# Mutations in a nanobody designed against a Sphingobacteriaceae plasmid stabilization protein

Target, the plasmid stabilization protein: MDYGLYFLDEVKSDIREAKDLYKTQKPGLEKRFAQEIKKSILKLQNHPKSYEIRYKNIRSVFTEVFPYAIHFFIDDKLKQVVIIAILHQSRNQNINQDR

Starting nanobody (both chains numbered sequentially): QVQLQESGGGLVMTGGSLRLSCAVSGRTFSLYTIAWFRQAPGKEREFVSGMNLLEDTTYSADSVKDRFTISRDKTKNTVYLQMNSLKPEDTAVYYCAASDDFLGDDPSDEEGYDYWGQGTQVTVSS

The two are predicted to dock like this:
């Protein structure tokens, strides 16, 4: 089942912030980060309900190479995966309440 | 892996129009920066126009920005290049390219593109 994909605007800022950090560390890492985010999104779109609910209806998946988590919920009416945050693991606290 | 297929090239008279299409295979269509590049015989490949598919932000080289328009159709996973007021100088092979850096900063740098189509010939005669 192919779910659509929607990003909250705050998530675009989350991604840019991470990319800026990695680009400063080493040019090219920001592109690798984007690639790993896409890889994780593809996996969760295949079977989004197989990921455990962390808080209320929010689910999470960790990226494999970078210490980031993708937080999302499923809108079954619209058949969409709604990405609400992409944050470093150390910054995951209370994200569901703030967004 | 994404695959790109260009179409719409051909022969056209000076002042005419063509619309190129780039069909993008794959599931994360909105997570790419897509661009058109062109290469005339004996010249370096050059940036023409590009689009960030997540934010719908477009970029065009100064030489074409008044005549060429990039756009997309989400339902067909296709990016278009509308080329108007064509000149003989526009004669080239046109390539569609995609970058995994879907929020990238420099759409004009060809080294930033990971996937390339085979190209479609555009010939503008006098």
């Amino acid at each position: 089942m192919d779910y659509g994909l929607y990003f909250l605007d705050e998530v675009k800022s989350d991604i840019r912030e991470a990319k800026d950090l990695y680009k400063t560390q080493k040019p090219g890492l920001e592109k690798r980060f984007a690639q790993e985010i896409k890889k994780s999104i593809l996996k969760l779109q295949n079977h989004p309900k197989s990921y455990e609910i962390r808080y209320k209806n929010i689910r999470s998946v960790f990226t494999e190479v970078f210490p980031y988590a993708i937080h999302f919920f499923i809108d079954d009416k619209l058949k969409q995966v709604v990405i609400i945050a992409i944050l470093h693991q150390s910054r995951n606290q209370n994200i569901n309440q703030d967004r | 892996q994404v695959q790109l297929q260009e179409s719409g090239g051909g022969l056209v008279m000076t002042g005419g129009s063509l619309r190129l299409s780039c069909a993008v295979s794959g599931r994360t269509f909105s997570l790419y920066t897509i661009a058109w590049f062109r290469q005339a015989p004996g010249k370096e490949r050059e940036f023409v126009s590009g689009m960030n598919l997540l934010e719908d932000t477009t970029y065009s080289a100064d030489s074409v920005k008044d005549r060429f328009t990039i756009s997309r159709d989400k339902t067909k996973n296709t990016v278009y290049l509308q080329m108007n007021s064509l000149k003989p100088e526009d004669t080239a092979v046109y390539y569609c390219a995609a970058s995994d850096d879907f929020l990238g900063d420099d759409p004009s740098d060809e080294e930033g593109y990971d996937y390339w189509g085979q190209g479609t010939q555009v010939t503008v005669s006098s």

Nothing here is measured in a laboratory: every structure and every outcome is a computed prediction.

## Proline in place of Glu55

Glu55, in the binder's CDR2, forms a salt bridge with the target's Arg16. If proline takes its place, the binder is predicted to bind worse, so the starting design remains the template. The ring rests against the target's Lys12, and the binder's Arg27, Leu103 and Gly112 also lose contacts. In this setting, the modest packing seems not to repay the lost charge pair.

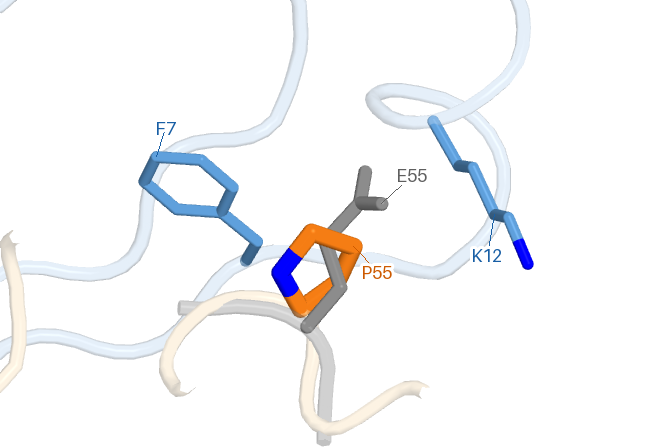
Proline (orange) in place of Glu55 (gray, overlaid on the new pose), with the target's Phe7 and Lys12 (blue). Only one of the repeated predictions is pictured each time, with dashes for its possible hydrogen bonds; the text goes by what most predictions agree on, which may be fewer bonds.

## Tryptophan in place of Leu31 and glutamine in place of Gly104

Leu31 of CDR1 packs against the target's Leu5, Phe7, Lys38 and Ile41, and its backbone hydrogen-bonds to Lys38. Gly104 of CDR3 only grazes the target's Lys19. The double mutant performs far worse than the template in the predictions and finds no reliable pose. Tryptophan may overfill the site, or glutamine may restrict the loop; their effects cannot be separated.

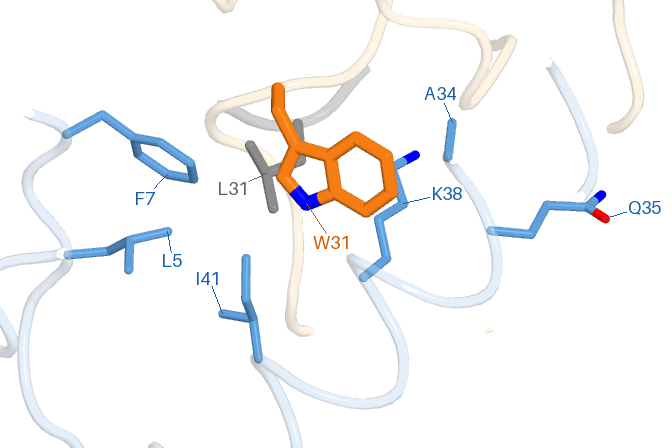
Tryptophan in place of Leu31, overlaid on the template's pose near the target's Leu5, Phe7, Lys38 and Ile41.

## Isoleucine in place of Leu31

Here the same leucine, seated among the target's Leu5, Phe7, Lys38 and Ile41, becomes its isomer. It would seem that isoleucine leaves predicted affinity far lower, with no dependable pose. Size and hydrophobicity are preserved while the branch moves toward the backbone, which suggests that this position demands a particular shape.

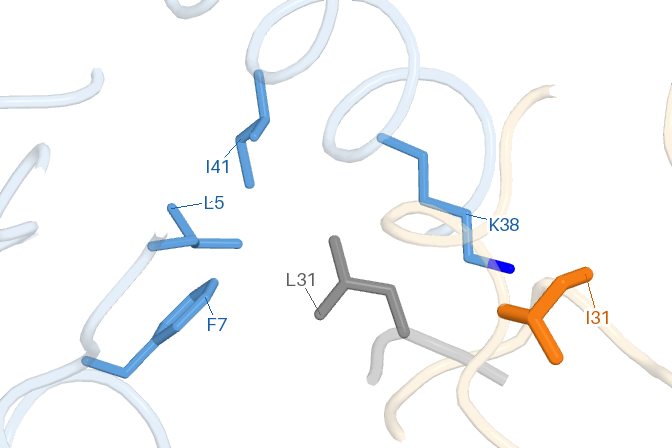
Isoleucine in place of Leu31, overlaid on the template's pose near the target's Leu5, Phe7, Lys38 and Ile41.

## Glutamate in place of Leu54

Leu54 of CDR2 lies against the target's Phe7 and Lys12. The calculations indicate that glutamate here strongly disfavors complex formation, and no convincing pose emerges. Despite the neighboring lysine, the site probably needs a nonpolar partner, since covering a phenyl ring with a carboxylate means stripping water from a charge.

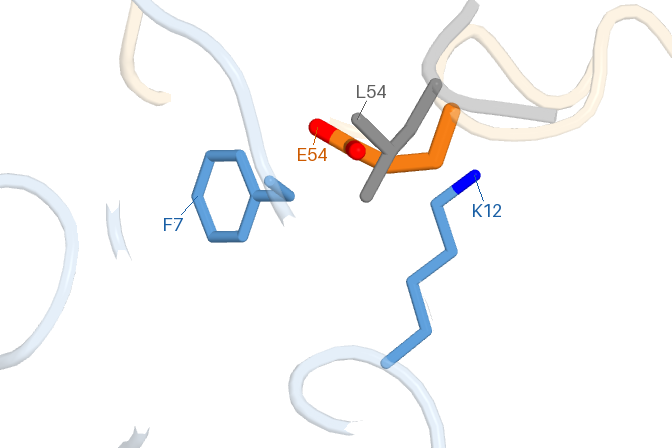
Glutamate in place of Leu54, overlaid on the template's pose near the target's Phe7 and Lys12.

## Histidine in place of Asp100

Asp100 of CDR3 touches the target's Gln35 and forms a salt bridge with its Lys38. For the histidine mutant, predicted binding strength shrinks sharply and the pose becomes uncertain. A bulkier, mostly neutral ring is presumably a poor substitute for a short acid beside this lysine.

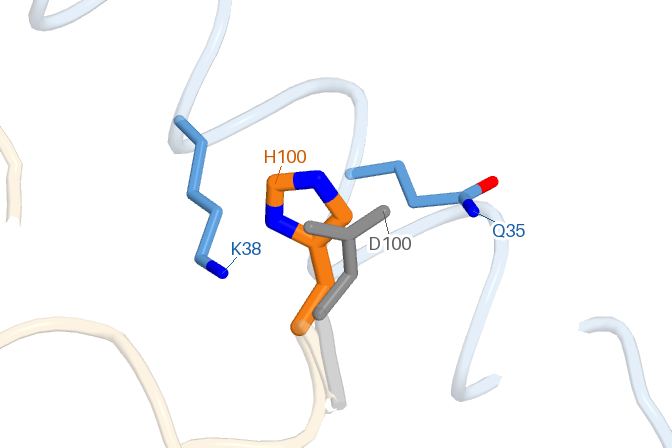
Histidine in place of Asp100, overlaid on the template's pose near the target's Gln35 and Lys38.

## Glutamate in place of both Asp100 and Gly112

This mutant lengthens the acid that meets the target's Gln35 and Lys38, and adds another at Gly112 of CDR3, whose backbone hydrogen-bonds to the target's Lys31. The pair is predicted to be unfavorable. Glu100 makes a salt bridge and a backbone hydrogen bond with Lys38 but leaves Gln35, while Glu112 keeps its backbone bond and adds a salt bridge to Lys31. These plausible contacts do not explain the decline.

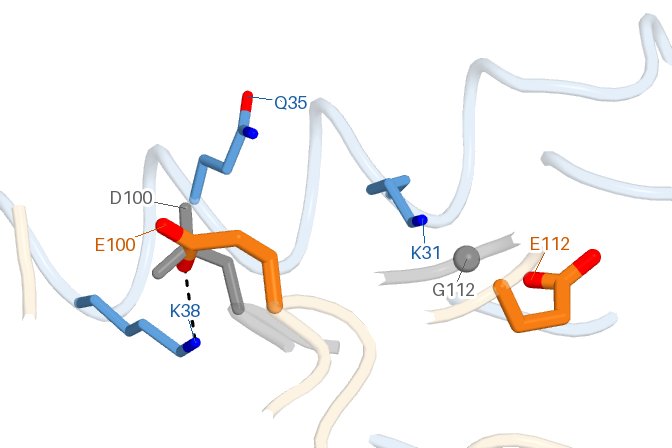
Glutamate in place of Asp100 and Gly112, with the target's Lys31, Gln35 and Lys38.

## Threonine in place of Asp105

Asp105 of CDR3 pairs with the target's Lys23 but also lies near the like charge of its Asp20. If threonine is substituted, the binder is expected to bind far worse. Thr105 makes no lasting contact, and the binder's Leu103 and Gly112 lose their hold on the target's Arg16 and Lys31, respectively. The salt bridge apparently outweighs the repulsion and may steady the loop.

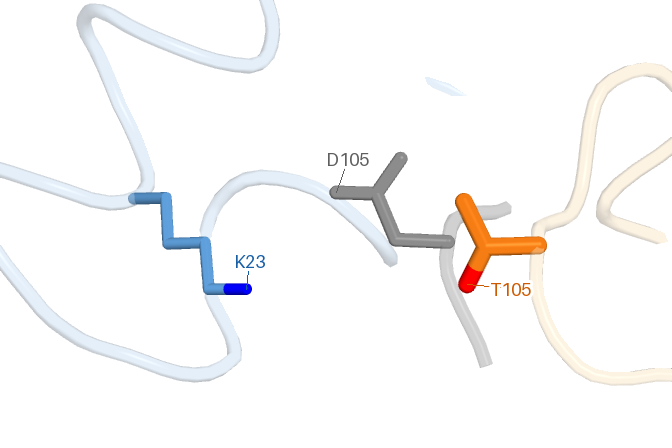
Threonine in place of Asp105, with the target's Lys23.

## Glycine in place of Glu55

This mutation removes the side chain that pairs with the target's Arg16. The glycine mutant performs worse than the template in the model. Gly55 merely brushes the target's Lys12, and the binder's Arg27 shifts its packing from the target's Leu42 to Asp2. As with proline, the likely cost is giving up Arg16 with little in return.

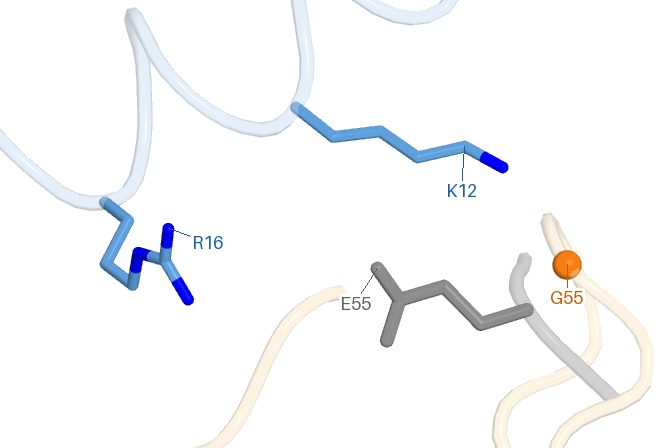
Glycine in place of Glu55, with the target's Lys12 and Arg16.

## Proline in place of Leu103

Leu103 of CDR3 covers the target's Ile15 and Arg16, and its backbone hydrogen-bonds to Lys19. Proline appears to leave predicted affinity lower. The packing survives, but the hydrogen bond goes, as do the binder's Leu31 backbone bond to Lys38 and Phe102 contact with Ala34 on the target. The binder's Arg27 also finds different partners. Proline's constrained backbone may distort the loop.

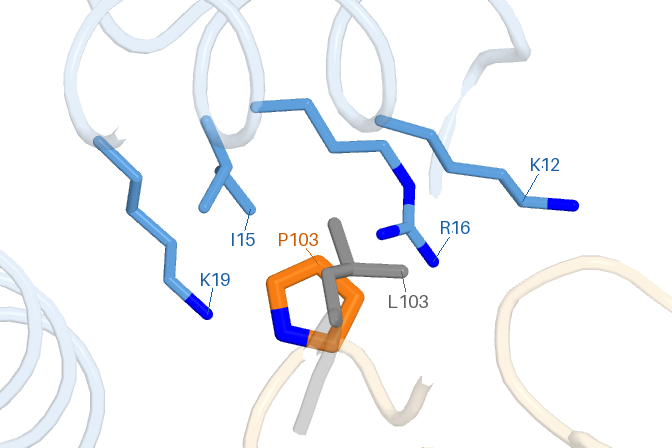
Proline in place of Leu103, with the target's Lys12, Ile15, Arg16 and Lys19.

## Valine in place of Tyr32

Tyr32 of CDR1 leans on the target's Lys38. By calculation, valine strongly disfavors complex formation and yields no trustworthy pose. An aromatic ring can cover a lysine's long hydrocarbon stem, which valine is probably too short to reach; the tyrosine may also support the binder's own loops.

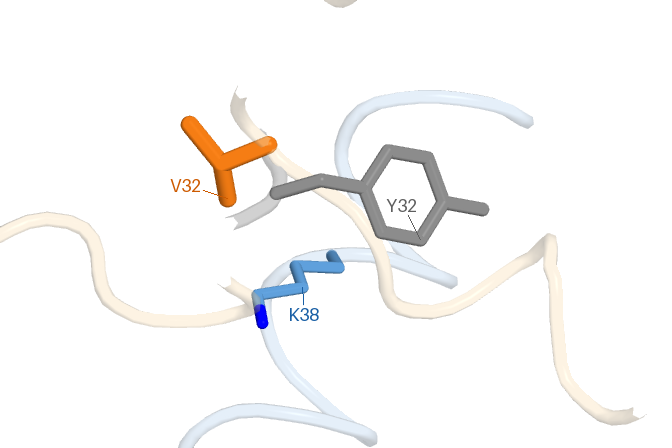
Valine in place of Tyr32, with the target's Lys38.

## Glutamate in place of Asp100

The aspartate that meets the target's Gln35 and Lys38 is now lengthened alone. Computed binding strength shrinks greatly. Glu100 has only a backbone hydrogen bond to Lys38, and the binder's Gly112 loses its bond to the target's Lys31. Reach thus seems to matter as well as charge. Since the earlier double mutant suffers less, Glu112 probably offsets part of the damage.

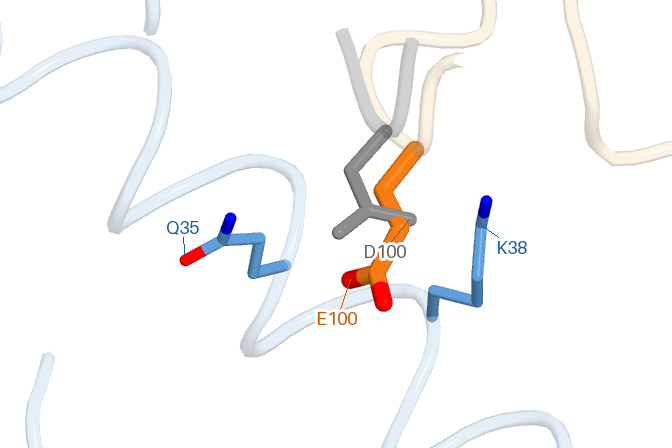
Glutamate in place of Asp100, with the target's Gln35 and Lys38.

## Phenylalanine in place of Leu103

An aromatic ring replaces the leucine that packs on the target's Ile15 and Arg16 and bonds through its backbone to Lys19. The predicted effect is unfavorable. Phe103 keeps these contacts and adds packing on Lys19, while the binder's Arg27 leaves the target's Leu42. The local contacts offer no clear explanation.

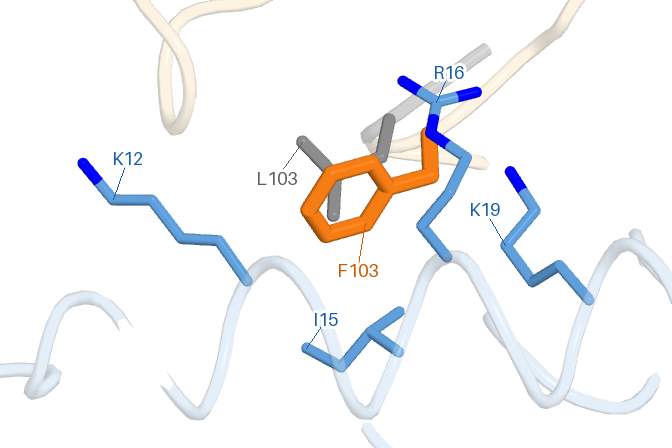
Phenylalanine in place of Leu103, with the target's Lys12, Ile15, Arg16 and Lys19.

## Phenylalanine in place of Leu54 and tryptophan in place of Phe102

Leu54 touches the target's Phe7 and Lys12, while Phe102 of CDR3 packs against its Ile15, Ala34 and Lys38. If both are enlarged, the binder is predicted to bind better, and this mutant becomes the template.

Phe54 additionally reaches the target's Val11 and Ile15. Trp102 packs on Ile15, Ile37 and Lys38 and hydrogen-bonds to the backbone of Ala34, which phenylalanine's ring cannot do. The pose shifts: the binder's Leu103 trades the target's Arg16 for Ala34, and its Asp101 loses a salt bridge to Lys19. Fuller coverage of the nonpolar surface is the likely benefit, though neither mutation can be credited alone.

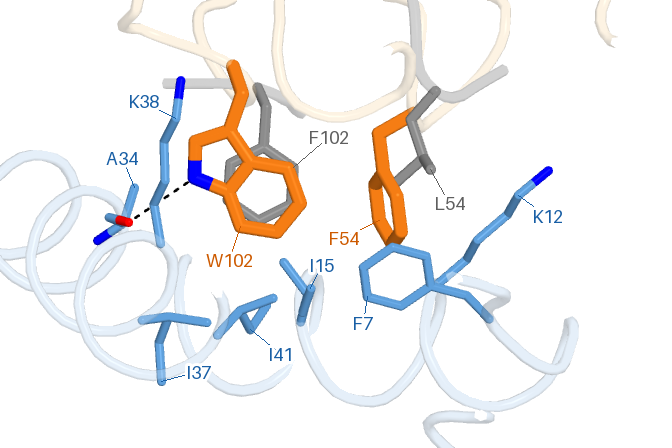
Phenylalanine in place of Leu54 and tryptophan in place of Phe102, with the target's Phe7, Lys12, Ile15, Ala34, Ile37 and Lys38.

## Leucine in place of Phe54 and phenylalanine in place of Leu103

In the new template, Phe54 spans the target's Phe7, Val11, Lys12 and Ile15, and Leu103 meets Ile15, Lys19 and Ala34. This mutant is predicted to perform far worse than the template. Leu54 retains only Phe7, and Phe103 only Ala34. Both release Ile15, which may account for the decline, but their shares are unresolved.

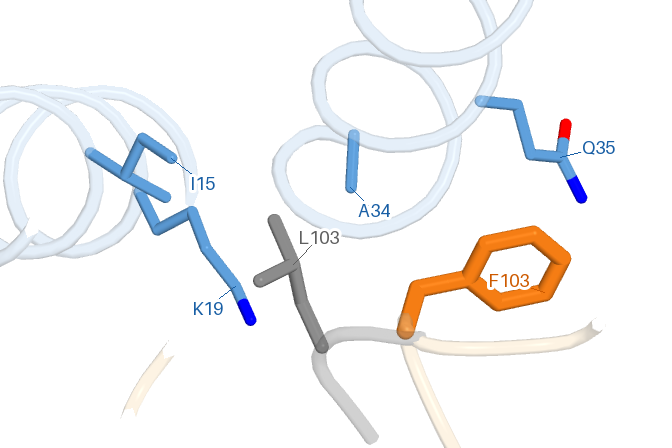
Phenylalanine in place of Leu103, with the target's Ile15, Lys19, Ala34 and Gln35.

## Proline in place of Glu55, alongside Phe54 and Trp102

Glu55 still forms its salt bridge with the target's Arg16. This time proline appears to leave predicted affinity higher, and it joins the template. Pro55 packs on the target's Lys12, Ile15 and Arg16, with a backbone hydrogen bond to Arg16. The binder's Ser30 and Leu31 also gain packing on the target's Phe7 and Ile41, respectively.

In the starting design, the same proline reaches only Lys12. The shifted pose probably seats it well enough to repay the salt bridge, so a mutation's value can depend on its neighbors.

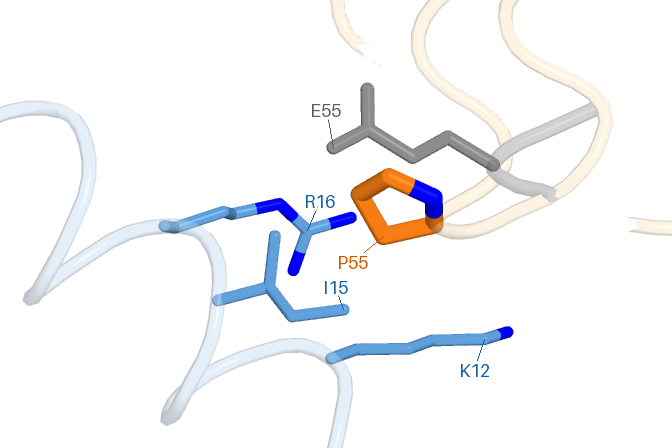
Proline in place of Glu55, with the target's Lys12, Ile15 and Arg16.

## Aspartate in place of Leu31 and glutamine in place of Leu103

Leu31 now contacts the target's Leu5, Phe7, Lys38, Ile41 and Leu42, and Leu103 its Ile15, Lys19 and Ala34. The calculations indicate that these mutations strongly disfavor complex formation, leaving no credible pose. Both put polar groups against largely nonpolar surfaces, and either could be responsible.

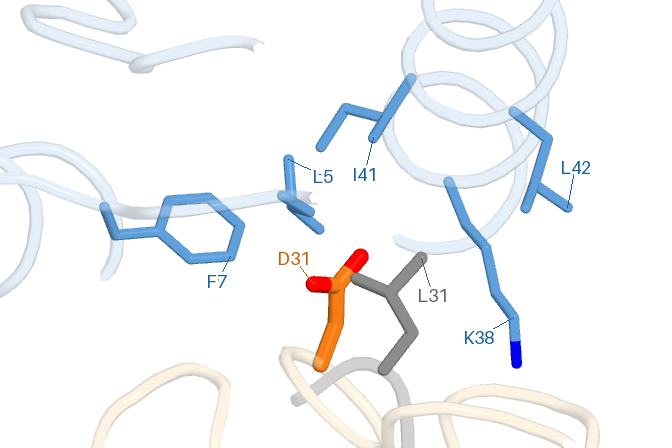
Aspartate in place of Leu31, overlaid on the template's pose near the target's Leu5, Phe7, Lys38, Ile41 and Leu42.

## Asparagine in place of Thr28

Thr28 of CDR1 rests on the target's Leu42. For the asparagine mutant, predicted binding strength grows, and the mutation is kept. Asn28 packs on the target's Leu5 and hydrogen-bonds to its Gln45, while the binder's Leu31 gives up Leu42. The amide plausibly suits this border between nonpolar and polar surface.

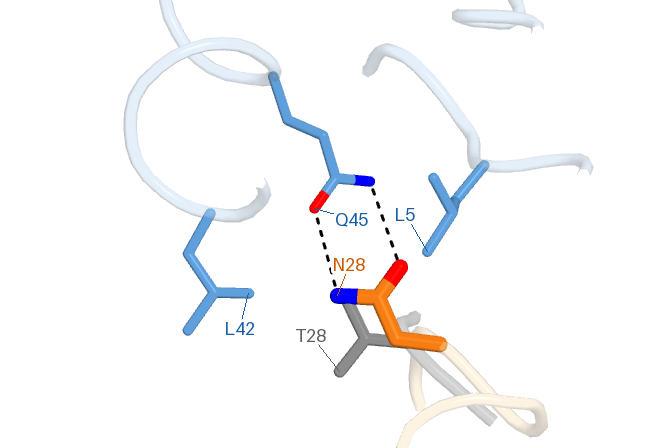
Asparagine in place of Thr28, with the target's Leu5, Leu42 and Gln45.

## What the target wants from a binder

The best design carries Asn28, Phe54, Pro55 and Trp102. It has a confidently modelled interface and is predicted to bind far better than the starting nanobody.

Its sequence: QVQLQESGGGLVMTGGSLRLSCAVSGRNFSLYTIAWFRQAPGKEREFVSGMNLFPDTTYSADSVKDRFTISRDKTKNTVYLQMNSLKPEDTAVYYCAASDDWLGDDPSDEEGYDYWGQGTQVTVSS

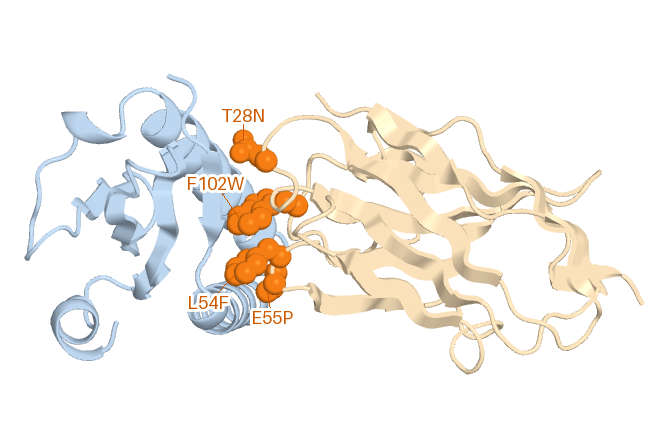
The final complex, with the target pale blue, the binder pale orange and the side chains that differ from the start as orange spheres.

The predictions favor close nonpolar packing on the target's strand residues Leu5 and Phe7 and helical residues Val11, Ile15, Ala34, Ile37 and Ile41. The binder supplies this through leucines at 31 and 103 and the large aromatic pair Phe54 and Trp102. With that pair present, proline is preferred at 55. Tyrosine at 32 is favored over valine, and asparagine at 28 offers a hydrogen bond to the target's Gln45.

Around this core, the models favor acids facing the target's basic residues. The binder's Asp100 pairs with Lys38 and its Asp105 with Lys23, and both are sensitive to replacement. Its Asp56 meets Lys12 and Arg16, and its Asp101 meets Lys31, although neither is tested by mutation.

The predictions argue against reshaping the binder's Leu31, placing an acid at 54, shrinking Tyr32 to valine, lengthening Asp100, removing the charge at 100 or 105, and putting proline or phenylalanine at 103. Even conservative mutations can be costly here, so the favored side chains match the target in shape and reach as well as in chemistry.